# A minibinder against a tardigrade glutathione transferase

The starting design was a 67-residue helical minibinder that lay against glutathione transferase from Hypsibius exemplaris, touching it with two helices and the loop between them. All structures and binding effects described here were predicted by computation, and none was measured.

Target sequence: MPSSQPNYNYKLTYFDARGAAELSRFILAYAGVPYQDIRVPRDQWAALKPKTLFRQLPFLEIDGRPFGQSVAFARLLAKKYNLAGATDEEQAHVDAIIDYQKDMTQAIRKWHMEKDEAVKATLQEEYFRTTAPEHLDVLQSHLKGHFFASSGVTFADFAIAIFLGNMLRRNAAALDKHAALKEHLERVNSLPGIKEWIARRPETEN

Starting binder: MSPLRKKALDIFDRIFEDVRRVFGPQSPKFLRFRGLIAKVYNAPEEEMPEVIRQLEEHEAELEEAKR

Folding the sequences together gives this model.
Amino acid sequence: MPSSQPNYNYKLTYFDARGAAELSRFILAYAGVPYQDIRVPRDQWAALKPKTLFRQLPFLEIDGRPFGQSVAFARLLAKKYNLAGATDEEQAHVDAIIDYQKDMTQAIRKWHMEKDEAVKATLQEEYFRTTAPEHLDVLQSHLKGHFFASSGVTFADFAIAIFLGNMLRRNAAALDKHAALKEHLERVNSLPGIKEWIARRPETEN
Amino acid sequence: MSPLRKKALDIFDRIFEDVRRVFGPQSPKFLRFRGLIAKVYNAPEEEMPEVIRQLEEHEAELEEAKR
């Protein structure tokens, strides 16, 4: 008989969206670890908000113990399931990719949150013509063969695949000049556990 | 993808869920198996027969454990 493993009761609470929760969902799907995927209706958020650690979603509960800040608890999960990097130095490189993904997301937020549709369209066109290719060049230069870590798959690969998938939803041509990143996205989305999660997850705008 | 890499990937994908379920997501057997994905994609072509042998060894261990 295999050794007994701890069975944690995971509850992940977010809106009905991929958003900041999807990285943890990919980690748990790839690890094959069951969890409760709690999706809070928007009209119930105001009542819940003051009860959360950081007045924010998502949050994670492990056997009732609460964790806030999505990347922080995604890293906790990645460490539990050997998806954070094989050595201290590799973990630092993995974390750098995570942080760079957040930088790239901030560049998108500068136009994505714009309410005037004509201004948004102008800023979006500028972003995809100038900023996005530069960011993608840097990102692609960090691939270690087919993944972002020499040891294999880490949660950095999941974070990047989620980011690139969202980028393609906004601009289907965004990766036309970055074949290695397009291949990486397809590779991660085809991994066992993740492929099945993508097929069954709710269809959402974000 | 070369024919040997495609064969390796096909084995990995086919048995992944069973290896995880039977041995557990934190077990040494599953973690060694899961780590092979890096070699499936990144190992030099001349090493691919050995990668396939290791995958087939995991498959044999899986079938033994299922009895």

On the binder's helix 1, Phe12 and Phe16 rested against target Pro192, Phe16 also met Tyr30, and Arg20 lay against Gly32. In the binder's loop, Pro25 and Gln26 reached target Val33, Lys80 and Tyr81. Helix 2 ran from Leu31, beside target Asn82, to Tyr41 and Asn42, beside target His146.

## Helix 2 and the connecting loop

Carrying R34I/I37L, the binder was predicted to bind less well than the running best, at this point the starting design. Binder Arg34 had lain against target Tyr30 and Leu83 and hydrogen-bonded to the backbone of Tyr81 and Asn82, while Ile37 had touched Leu191. The mutant could not be placed reliably. Isoleucine cannot make arginine's side-chain hydrogen bonds, a plausible cost, though either edit could have contributed.

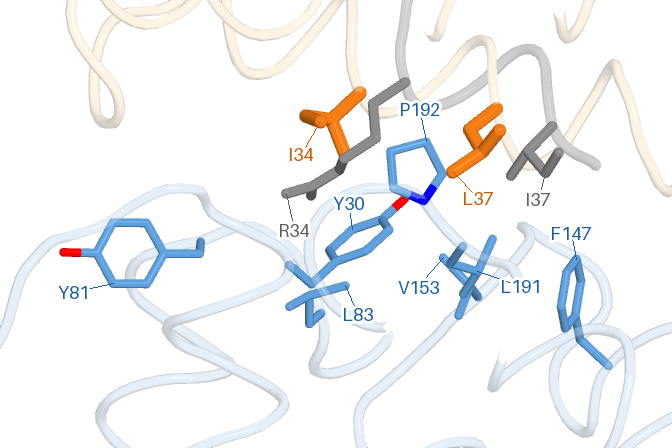
R34I/I37L near target Tyr30, Tyr81, Leu83 and Leu191, with old side chains gray, new ones orange and target residues blue. The close-ups each come from a single predicted structure, whose polar contacts are dashed; the text counts only contacts that most of the models share.

With Q26V/Y41E, the binder was expected to be weaker than the running best. Gln26, in the binder's loop, had hydrogen-bonded to the backbone of target Lys80 and touched Tyr81. Tyr41 had rested against target His146, Phe147 and Arg187. No dependable binding position emerged, perhaps because valine lacks the amide and glutamate the broad ring that served these sites.

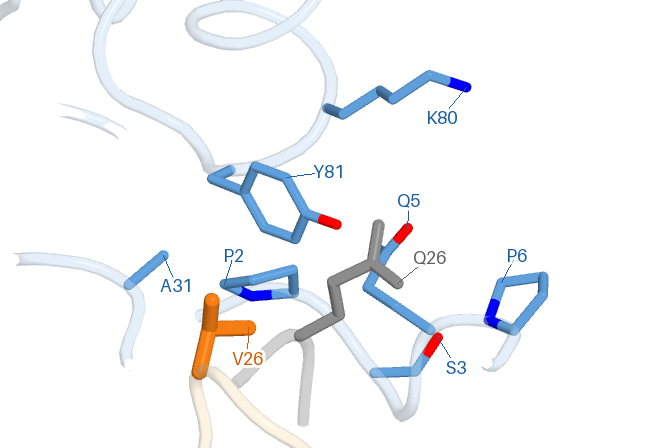
Q26V beside target Gln5, Lys80 and Tyr81.

F23M/L31M lowered predicted binding. Binder Phe23, on helix 1, had made no lasting contact with the target, while Leu31 had leaned on target Asn82. The mutant's placement was uncertain, and the old contacts did not explain why two fairly mild edits should matter.

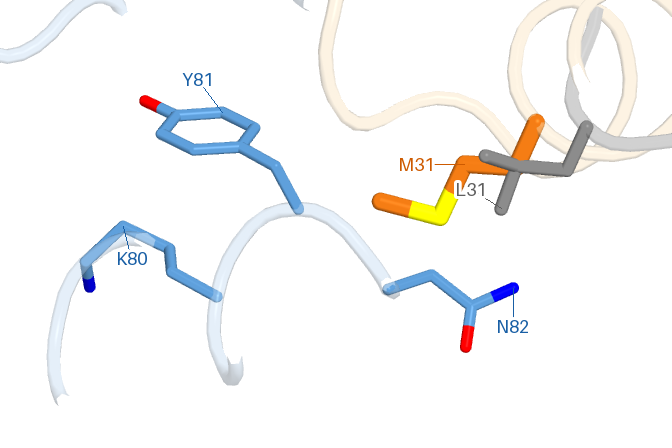
L31M beside target Lys80, Tyr81 and Asn82.

## The His146 loop and the Ala31 patch

The N42D mutant came out far ahead of the running best in predicted binding. Binder Asn42 had touched target His146 and hydrogen-bonded to its backbone. Asp42 kept both interactions, added a hydrogen bond to the histidine side chain and reached Gly145. A carboxylate is a strong acceptor and a natural partner for histidine, which may explain the gain. Elsewhere, binder Gln26 gained a backbone hydrogen bond to target Gln5, and Ile37 met Phe147. The edit was carried forward.

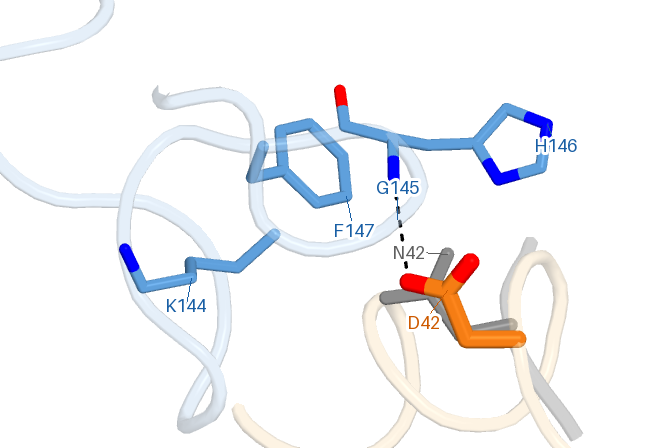
N42D beside target Gly145, His146 and Phe147.

D13N/R20L likely favored complex formation, and the mutant became the running best. On binder helix 1, Asn13 only grazed target Pro192, as Asp13 had. Arg20 had by now been lying against target Ala31 and Gly32 and hydrogen-bonding to the backbone of Ala29. Leu20 kept the packing without the bond, and binder Ile37 lost touch with target Phe147. These contacts did not explain the gain, and neither edit could be credited alone.

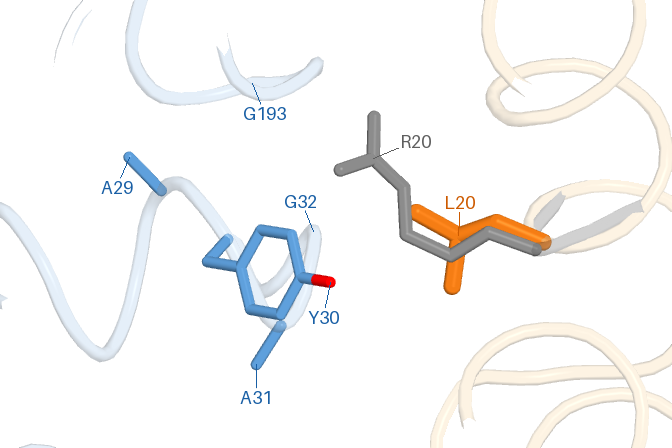
R20L beside target Ala29, Ala31 and Gly32.

## Around Tyr30 and its neighbors

Once the binder acquired R34Q, the modelled complex was much less stable. Binder Gln34 still touched target Tyr30, but Arg34's contact with Leu83 and its hydrogen bonds to the Tyr81 and Asn82 backbone were gone. Glutamine is shorter and uncharged, and in this setting nothing appeared to make up for the lost reach.

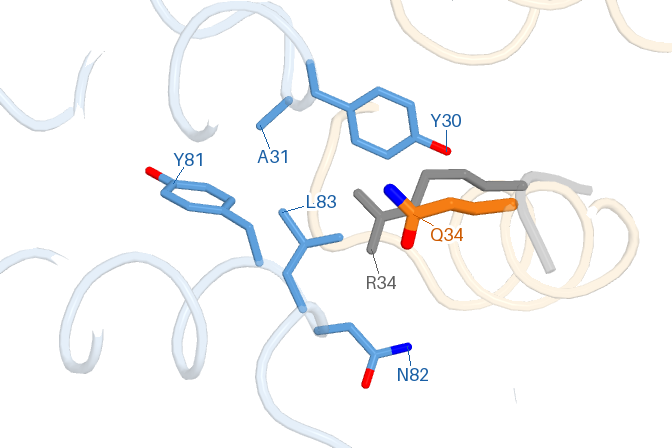
R34Q among target Tyr30, Tyr81, Asn82 and Leu83.

Carrying F16I/Q26F, the binder was severely impaired in predicted binding relative to the running best. Binder Phe16 had bridged target Tyr30 and Pro192, while Gln26 had engaged Gln5, Tyr81 and the Lys80 backbone. The mutant had no trustworthy position on the target. Losing a ring that could lie against tyrosine and proline may have hurt, as may replacing a hydrogen-bonding amide with a bulky hydrophobe.

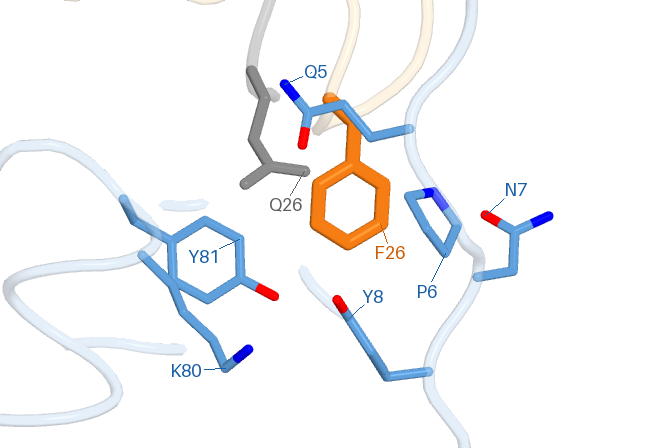
Q26F near target Gln5, Lys80 and Tyr81.

With L20N, the binder was probably weaker than the running best in the prediction. Binder Asn20 hydrogen-bonded to the backbone of target Ala31 but gave up leucine's packing against Ala31 and Gly32. Such small residues leave a shallow surface, and covering it seemed to be worth more than the new bond.

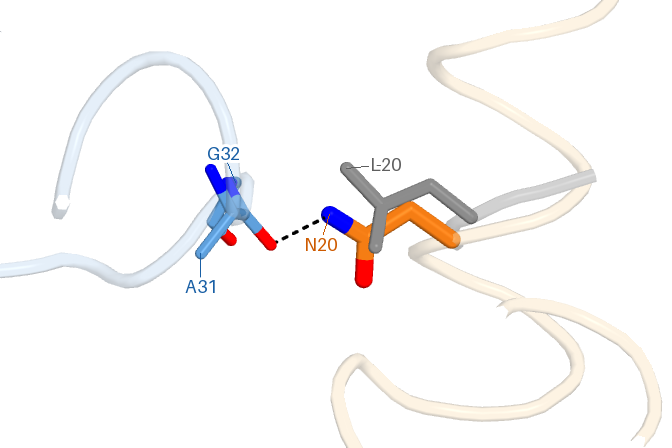
L20N beside target Ala31 and Gly32.

## The His146 and Phe147 side

F16R/Y41F sharply lowered computed binding. The first edit put a flexible, charged side chain where binder Phe16 had met target Tyr30 and Pro192. The second removed only the hydroxyl from Tyr41, which had lain against target His146, Phe147 and Arg187. No reliable arrangement of the complex resulted. F16R was the more drastic chemistry, but the two effects were not separated.

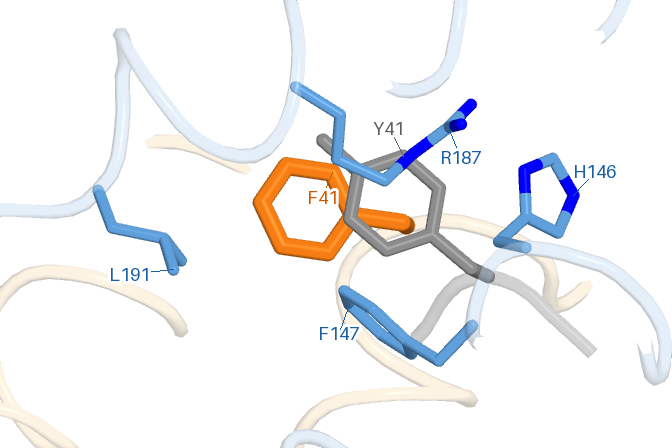
Y41F beside target His146, Phe147 and Arg187.

The D42E mutant was predicted to fall behind the running best. Binder Glu42 kept aspartate's packing against target Gly145 and His146 and its hydrogen bonds to the histidine, so the contacts did not account for the loss. The extra methylene may have made the same interactions costlier to hold in place.

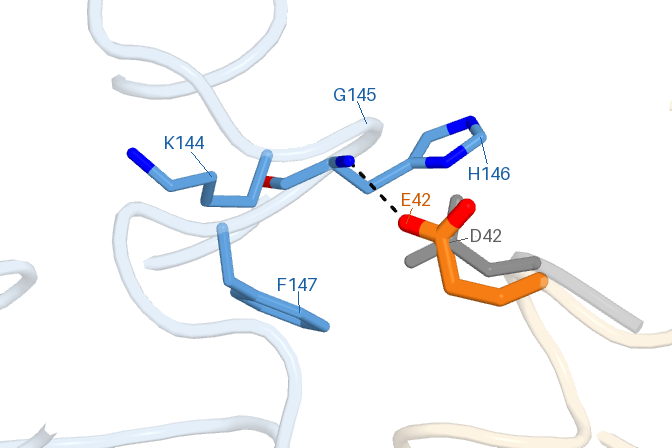
D42E beside target Gly145, His146 and Phe147.

A38Q likely left complex formation about unaffected, and it was not kept. Ala38, on binder helix 2, had only brushed target Phe147 and the loop from Ser150 to Gly152. Gln38 settled against Ser151 and Gly152. There appeared to be room for a larger side chain, but little reward for this one.

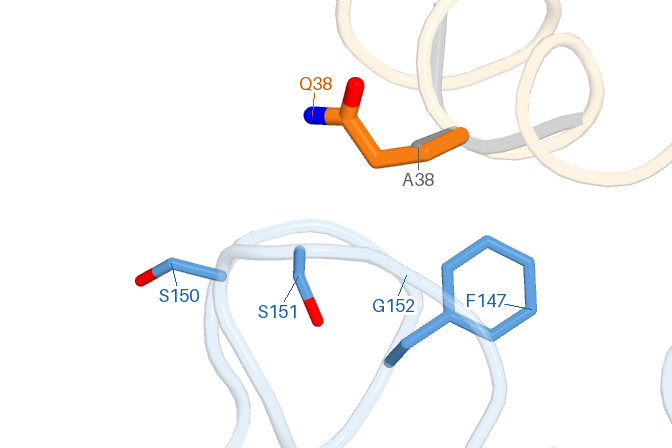
A38Q near target Phe147, Ser150, Ser151 and Gly152.

## Across both binder helices

With D18E/L20R/I37L, the complex was predicted to be less stable. Binder position 18 made no lasting target contact with either acid, and Arg20 covered target Ala31 and Gly32 as leucine had. Binder Ile37 had skimmed target Tyr30, Phe147, Val153 and Leu191, whereas Leu37 pressed on Phe147. Nothing in these contacts clearly explained the decline or singled out an edit.

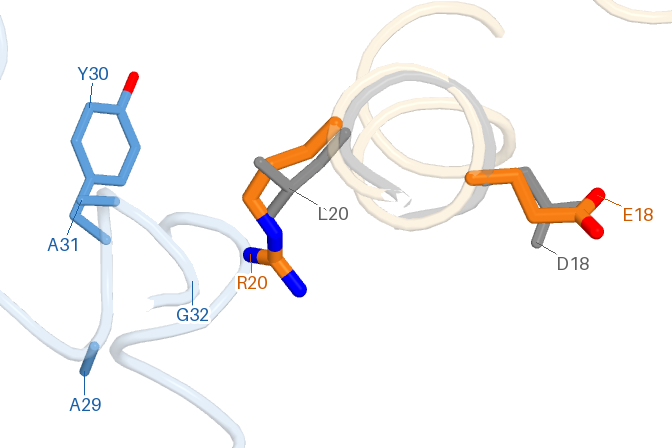
L20R and D18E, shown with target Ala29, Tyr30, Ala31 and Gly32.

Carrying R34S, the binder was greatly impaired in modelled binding compared with the running best. Binder Ser34 scarcely reached target Tyr30 and lost arginine's contacts with Tyr81, Asn82 and Leu83. Binder Pro25 also left target Val33, although Ile37 regained Phe147. Serine was presumably too short to span this part of the interface.

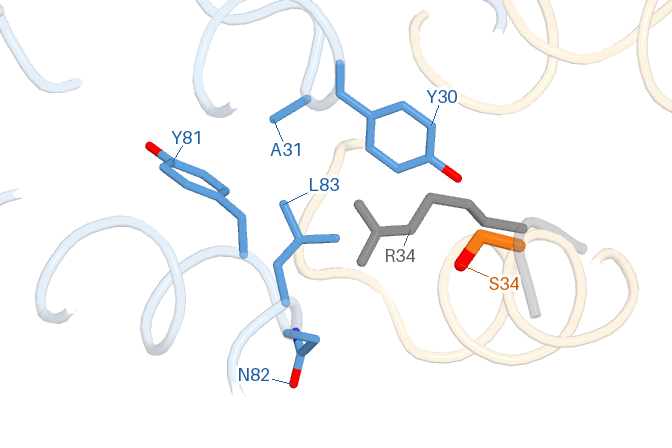
R34S among target Tyr30, Tyr81, Asn82 and Leu83.

With D42S, the binder was expected to bind more weakly than the running best. Binder Ser42 still hydrogen-bonded to the side chain of target His146, but lost the backbone bond and the packing against Gly145 and His146. Taken with asparagine and glutamate, this suggested that both the charge and the length of aspartate suited the site.

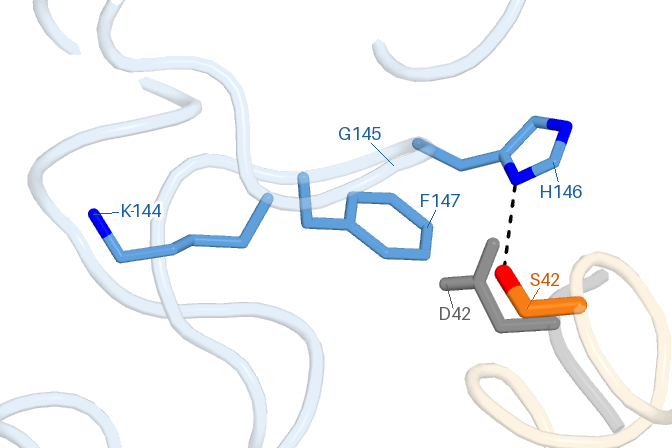
D42S beside target Gly145, His146 and Phe147.

L20R/L31Y/R34Q raised predicted binding, and all three edits were carried forward. Binder Arg20 kept the packing against target Ala31 and Gly32 and added hydrogen bonds to the backbone of Ala29 and Tyr30. Tyr31 leaned on target Asn82, as leucine had. Gln34 gave up arginine's contacts with Tyr81, Asn82 and Leu83, but this time hydrogen-bonded to Tyr30. Binder Pro25 moved from target Val33 to Ala31, and Ile37 met Phe147.

R34Q alone had been very damaging in the predictions, and L20R had been part of a losing mutant. The new bonds around target Tyr30 suggested a slightly different seating, in which glutamine became useful. L31Y was never tried alone, so the credit belonged to the combination.

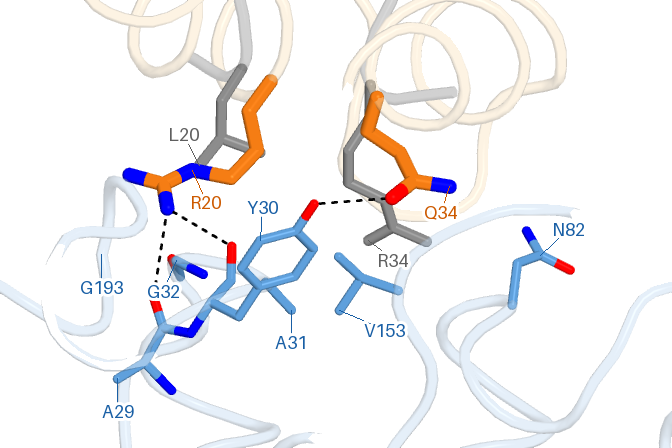
R34Q and L20R near target Ala29, Tyr30, Ala31 and Gly32.

The N13K/F16W/Y41Q mutant came out far behind the running best in predicted binding. Binder Asn13 had by now settled against target Pro192, Phe16 against Tyr30 and Pro192, and Tyr41 against His146, Phe147 and Arg187. The mutant could not be positioned with confidence. Tryptophan may have been too bulky, glutamine a poor substitute for a ring, or lysine unwelcome beside the proline.

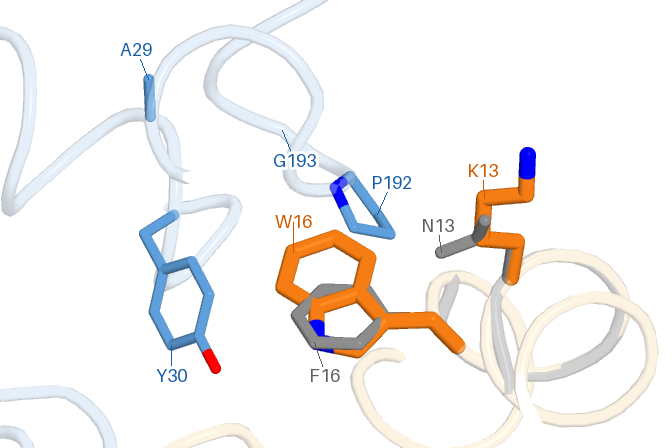
F16W and N13K laid onto the earlier design's pose, near target Tyr30 and Pro192.

## The whole interface

The best design overall carried D13N/L31Y/R34Q/N42D, with position 20 back at its original arginine. It had a confidently modelled interface and was predicted to bind far better than the start.

Final binder: MSPLRKKALDIFNRIFEDVRRVFGPQSPKFYRFQGLIAKVYDAPEEEMPEVIRQLEEHEAELEEAKR

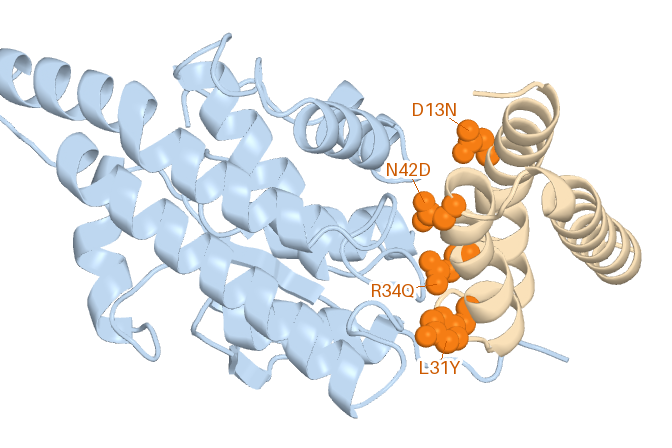
The final complex, with the target pale blue, the binder pale orange and side chains that differ from the start as orange spheres.

The predictions favored a short acid at binder position 42, facing target His146. Aspartate gave the clearest single gain, ahead of asparagine, glutamate and serine. They also favored keeping the rings of Phe16, against target Tyr30 and Pro192, and Tyr41, against His146, Phe147 and Arg187, along with the amide of Gln26 near Lys80. Every mutant that changed one of those three fared worse, although each carried other edits too. Binder Phe12 and Asn13 on target Pro192, and Ile37 on Phe147, rounded out the packing.

At binder position 20, the predictions preferred a side chain able to cover target Ala31 and Gly32, either leucine or arginine, over the short, polar asparagine. Position 34 favored a long polar side chain, with arginine reaching the target's Tyr81 and Asn82 backbone, or glutamine bonding to Tyr30 when accompanied by Arg20 and Tyr31. The changes to avoid were shortening Arg34 on its own, lengthening or trimming Asp42, and disturbing the aromatic contacts at either end of the interface.